Design review of a minibinder for the potassium uptake protein TrkA

The target is the bacterial Trk system potassium uptake protein TrkA.

Target sequence: MGFDRDVLTEAGIESAAAYVAVSSGDNSNIISARVARETFGVDNVVARIYDPRRAEVYQRLGIPTVATVRWTADQILRRILPEGAEPLWRDPTGTVILAEVTANPEWIGTRVVDLEHRVRTRVAFINRMGEALTITEDTVVQEGDVLHVIAAENDMDRINKVLAAAPEEDE

Starting binder sequence: SRMLIIILVDNDPESESAQIARELLRRLARYALRFGEIVDVVLLEVPPKTQEPVGPLRVRFAKENGRVRTEAERN

All structures and binding outcomes here are computer predictions, and none has been measured.

1. The first mutant carries E71T, in the binder's fourth strand, and ranks about level with the starting design, which remains the baseline. Neither glutamate nor threonine makes a lasting contact with the target. Binder L44 loses its contact with target V7, at no apparent cost.

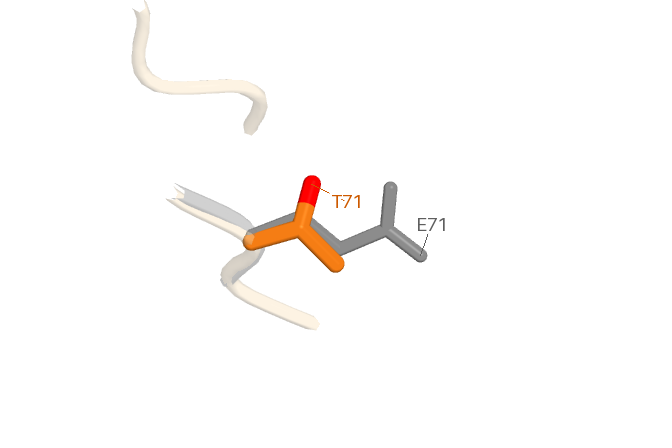
Binder edit E71T with the old binder overlaid on the new pose, in the close-up colours of gray for old, orange for new and blue for target residues, none of which is near enough to draw here. Throughout, dashed lines are the polar contacts of just the one model drawn; the text follows the consensus of the predictions, so the two can differ.

2. V46I, in the second strand, leaves predicted binding essentially unchanged and is not kept. Valine and isoleucine both just graze target S23, so the extra methyl group seems to find nothing new to rest against.

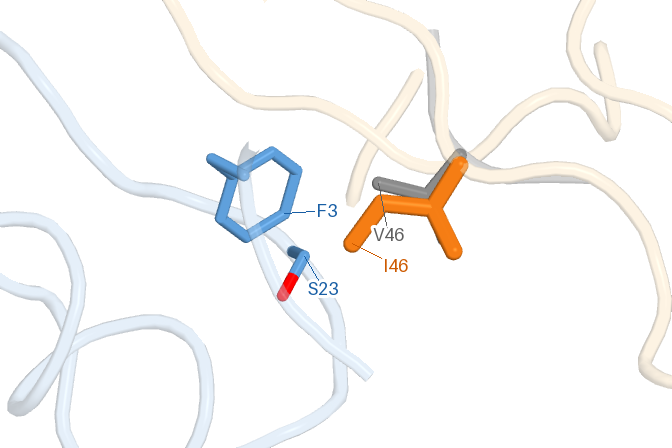
Binder edit V46I with target F3 and S23.

3. With L4W in the first strand, the mutant ranks about the same, and the baseline stands. Leucine lies against target G12 and A16 while its backbone pairs with target A17 and A18. Tryptophan preserves all this, and adds packing on target A11 and a hydrogen bond to that residue's backbone. There is apparently room for a large ring, but little reward for it.

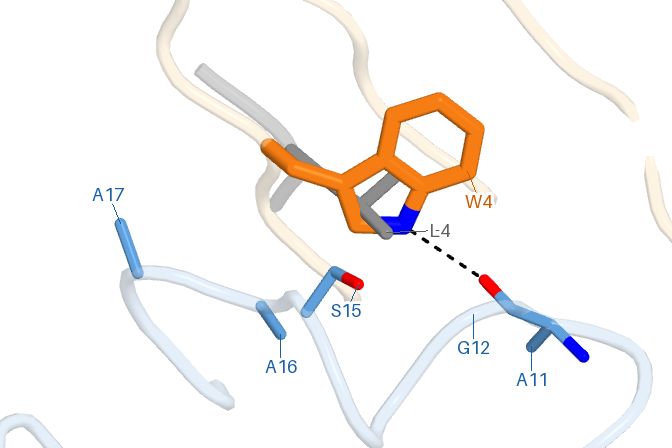
Binder edit L4W with target A11, G12, S15, A16 and A17.

4. L24A, in the first helix, makes no appreciable difference to the ranking and is set aside. Leucine only brushes target V20 in this baseline, and alanine has no stable contact, so there may be little to lose. Binder L4 also gives up its backbone bond to target A18, and binder L44 its contact with target V7.

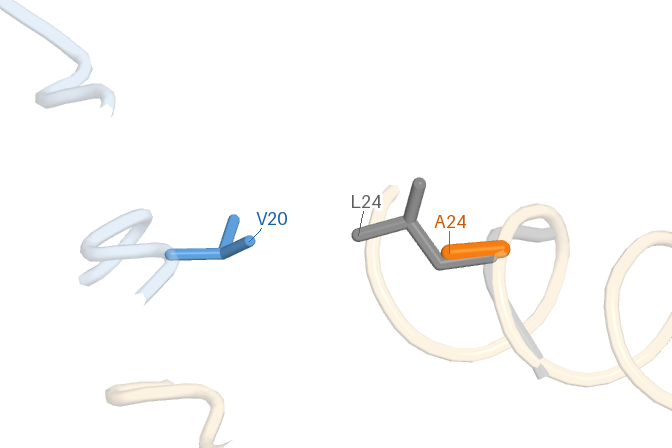
Binder edit L24A with target V20.

5. The L44Y mutant, edited in the second strand, is predicted to bind worse and is dropped. Tyrosine retains leucine's contact with target V7 and also reaches target A11, while binder Q51 and E52 gain hydrogen bonds. The first strand suffers, however: binder L4 loses its backbone bond to target A18, I6 its packing on target A11, and I7 its packing on target V20. The bulkier ring may be unsettling that strand.

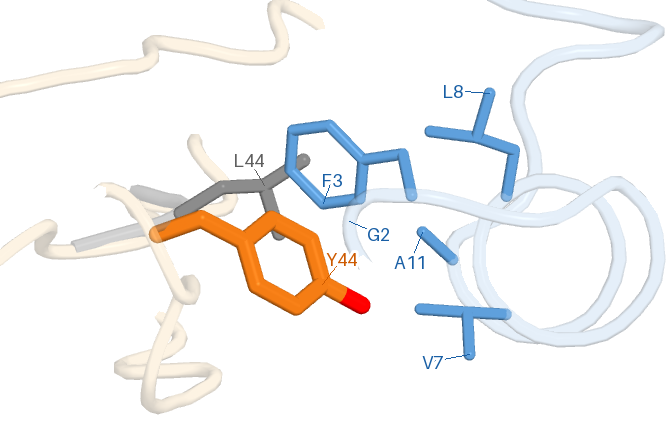
Binder edit L44Y with target G2, F3, V7, L8 and A11.

6. E14R, in a loop, and P56I, in the third strand, together rank higher and become the new baseline. Binder position 14 has no lasting target contact with either charge. Proline at 56 has none either, whereas isoleucine rests on target E10, and a β-branched residue generally suits a strand better than proline does. Binder Q51 gains hydrogen bonds to target S23 and S28, while binder V9 leaves target V22. The gain cannot be assigned to either edit alone.

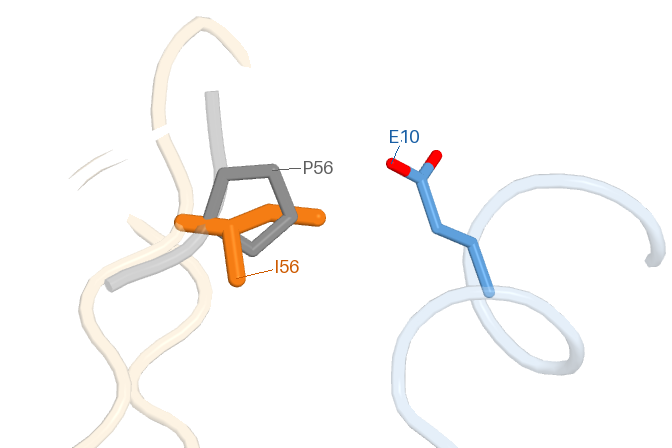
Binder edit P56I with target E10.

7. Combining L8S and V9Y in the first strand gives a mutant that ranks far lower, and both are discarded. Binder L8 packs against target A21, S23 and S28. Serine keeps the backbone bonds to target V20, V22 and S23 but exchanges that packing for a contact with target F3. Tyrosine at 9, like valine, only skims the surface. Losing a nonpolar side chain at 8 is a plausible cause, though the large ring at 9 may also be responsible.

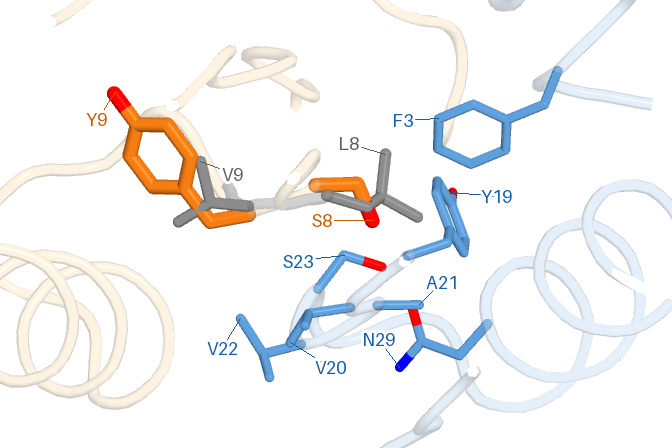
Binder edits L8S and V9Y, with the old binder overlaid on the new pose, beside target F3, Y19, V20, A21, V22, S23 and N29.

8. E16Q and S17M, neighbours in the first helix, are predicted to bind far worse as a pair and are not kept. The salt bridge from binder E16 to target R48 becomes a neutral hydrogen bond. Methionine at 17 spreads over target V22, S23, S24 and Y50, but cannot replace the serine's hydrogen bond to the backbone of target V22. Well-placed polar contacts seem to be worth more here than added packing, although the two edits are not separated.

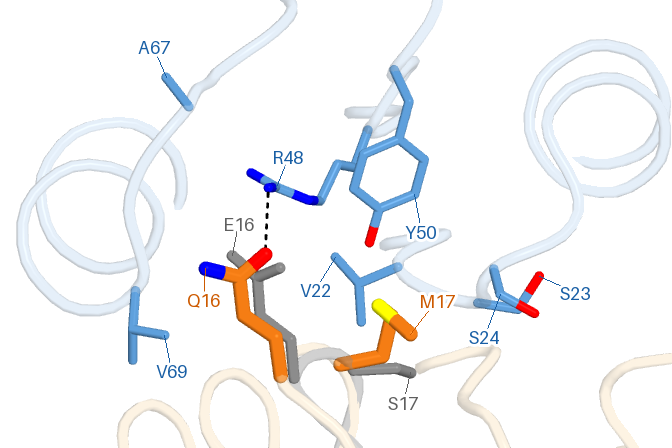
Binder edits E16Q and S17M, with the old binder overlaid on the new pose, beside target V22, S23, S24, R48, Y50, A67 and V69.

9. The first-strand edits I5L and I6V rank lower, leaving the baseline in place. Leucine at 5 sits on target A18 as isoleucine does. Valine at 6 keeps the backbone pairing and the packing on target A11, I13 and Y19, but no longer reaches target A16. Binder L4 gains target S15 and loses its backbone bond to target A18. A less fully filled hydrophobic patch, or leucine's weaker preference for strands, could explain the decline.

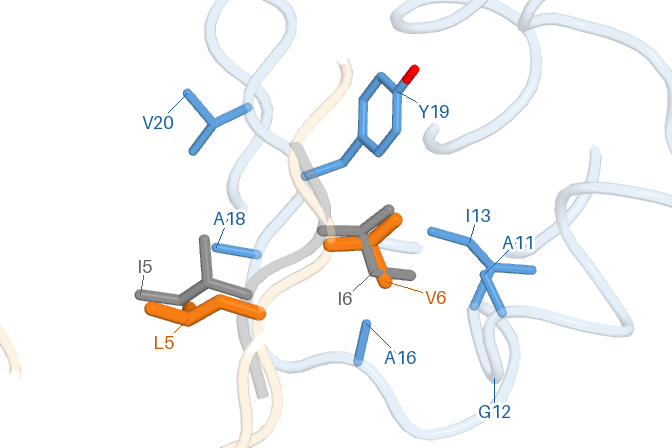
Binder edits I5L and I6V with target A11, G12, I13, A16, A18, Y19 and V20.

10. A mutant with E16I in the first helix and V42I in the second strand ranks far below the baseline and is dropped. Position 42 packs on target A11 with either side chain. Isoleucine at 16 has no charge and hardly reaches target R48, so the salt bridge disappears. Mutant 8 also lacks this bridge, which suggests that it matters, though each mutant carries a second edit.

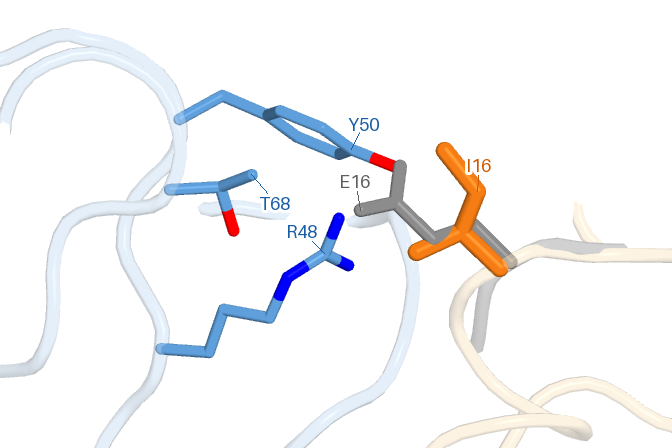
Binder edit E16I with target R48, Y50 and T68.

11. V46W, in the second strand, is predicted to bind worse and is not carried forward. Valine only grazes target S23, while tryptophan lies against target G2 and F3. Meanwhile binder Q51 loses its hydrogen bonds to target S23 and S28, binder L44 leaves target A11, and binder R27 nears the like-charged target R70. Since isoleucine is tolerated here, the ring may simply be large enough to displace its neighbours.

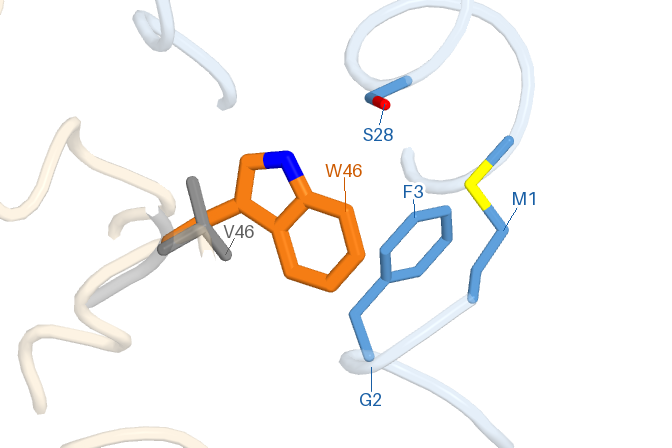
Binder edit V46W, with the old binder overlaid on the new pose, beside target M1, G2, F3 and S28.

12. With E73R in the fourth strand, the mutant is predicted to bind better and takes over as the baseline. Neither side chain has a lasting target contact, and the new contacts arise in the first helix. Binder R30 forms a salt bridge with target D157, and binder E23 packs on target R70, though it also nears the like-charged target E153. Binder I7 loses target V20, and binder E52 loses target M1. The effect appears indirect, perhaps through overall charge, and the contacts do not reveal how it arises.

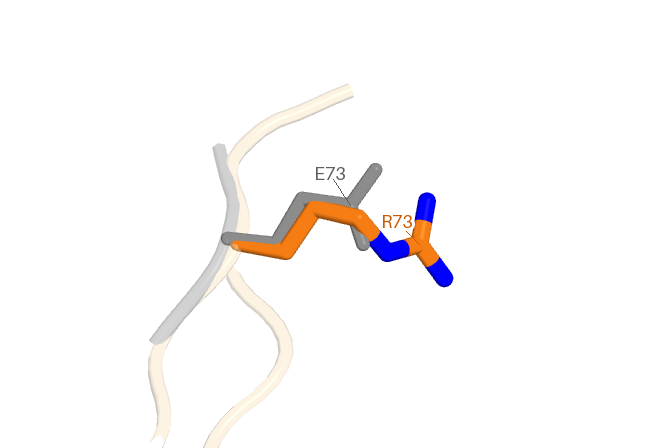
Binder edit E73R with the old binder overlaid on the new pose and no target residue near enough to draw.

13. R26K, in the first helix, and E52Q, in a loop, rank lower together and are discarded. Arginine at 26 forms a salt bridge with target E153 despite lying near target R70. The shorter lysine keeps the unfavourable neighbour and loses the bridge, and binder R27 and R30 lose their bridges to target E153 too. Glutamine at 52 gives up the glutamate's contact with target G2. Either loss could contribute.

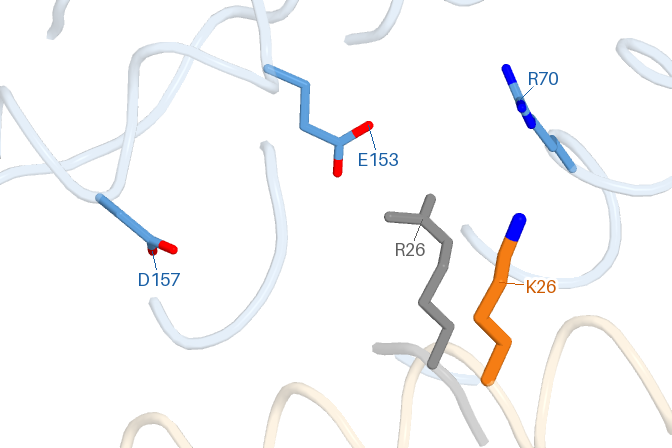
Binder edit R26K with target R70, E153 and D157.

14. E52R alone is predicted to bind far worse, so the baseline holds. The loop's glutamate rests on target G2, whereas arginine only brushes target D4 and forms no salt bridge. The backbones of binder K49 and T50 gain hydrogen bonds to target S24 and S28, but binder E23 leaves target R70 and binder R27 loses its bridge to target E153. Together with mutant 13, this suggests that an acidic residue at 52 helps maintain the pose.

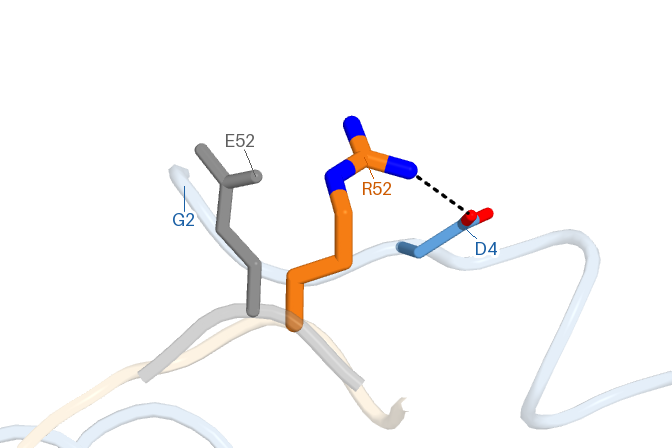
Binder edit E52R with target G2 and D4.

15. The L24F mutant, edited in the first helix, ranks lower and is not kept. In this baseline, binder L24 nestles against target A73, I76 and L77. Phenylalanine keeps these contacts and adds target V20, and binder M3 gains target P82. However, binder E23 loses target R70 and binder R27 its bridge to target E153. The ring may push the helix out of position, which fits the tolerance of alanine on the earlier baseline.

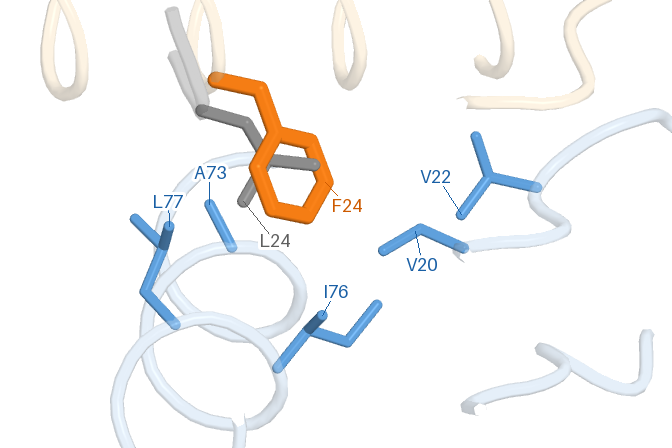
Binder edit L24F with target V20, V22, A73, I76 and L77.

16. S17W and L28E, both in the first helix, are predicted to bind far worse and are dropped. Tryptophan lies on target S23, S24 and R48 but, like methionine before it, lacks the hydrogen bond to the backbone of target V22. Binder I20 also loses target R48. At 28, leucine's packing on target L77 and L81 shrinks to a glancing contact with the latter, as might be expected of a charge facing a hydrophobic patch. Both edits could be costly.

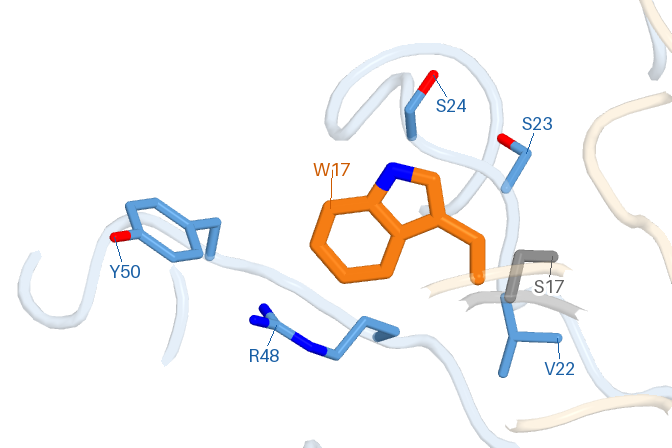
Binder edit S17W with target V22, S23, S24, R48 and Y50.

17. L8P, in the first strand, ranks about even with the baseline and does not replace it. Proline has no amide hydrogen, and the backbone bond to target V20 is lost, while those to target V22 and S23 survive. The ring packs on target F3 and A21 as leucine does, and trades packing on target S23 for Y19. Binder I7 and V9 regain target V20 and V22, while binder Q51 loses its hydrogen bond to target S28. Nonpolar packing may compensate for the missing backbone bond.

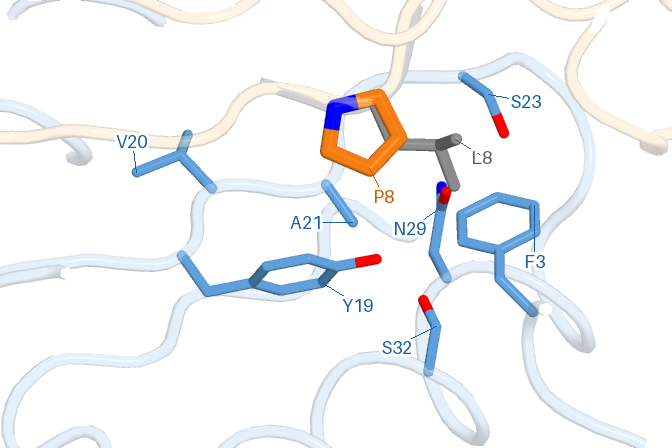
Binder edit L8P with target F3, Y19, V20, A21, S23, N29 and S32.

The best design overall is mutant 12, which carries E14R, P56I and E73R. It ranks far higher than the starting design, and its interface is predicted with confidence.

Final binder sequence: SRMLIIILVDNDPRSESAQIARELLRRLARYALRFGEIVDVVLLEVPPKTQEPVGILRVRFAKENGRVRTEARRN

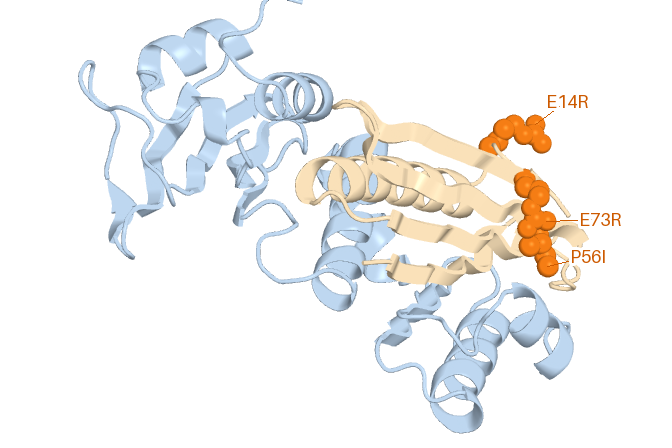
The final complex, with the target pale blue, the binder pale orange and the side chains that differ from the start as orange spheres.

The predictions favor a binder whose first strand pairs with the target backbone from A17 to S23, through binder positions 4, 6 and 8. They favor isoleucine at 5 and 6 and a nonpolar side chain at 8, while 4 accepts leucine or tryptophan. Just beyond, the favored contacts are polar: binder D10 with target S24, binder E16 with target R48, and binder S17 with the backbone of target V22. Every mutant replacing E16 or S17 ranks far lower, although always with two edits present.

Along the first helix, the favored design places binder L24 and L28 against the hydrophobic surface of target A73, I76, L77 and L81. Its arginines at 26, 27, 30 and 34 meet the acidic target D74, E86, E100, E153 and D157. The predictions also favor keeping binder E52 beside target G2, the pairing of R14 with I56, and arginine at 73, even though 14 and 73 make no lasting target contact.

The edits to avoid are aromatic rings at binder positions 24, 44 and 46, a positive charge at 52, and probably a charge at 28 or bulk at 17. On this target, added packing tends to rank lower when it comes at the expense of existing hydrogen bonds or salt bridges.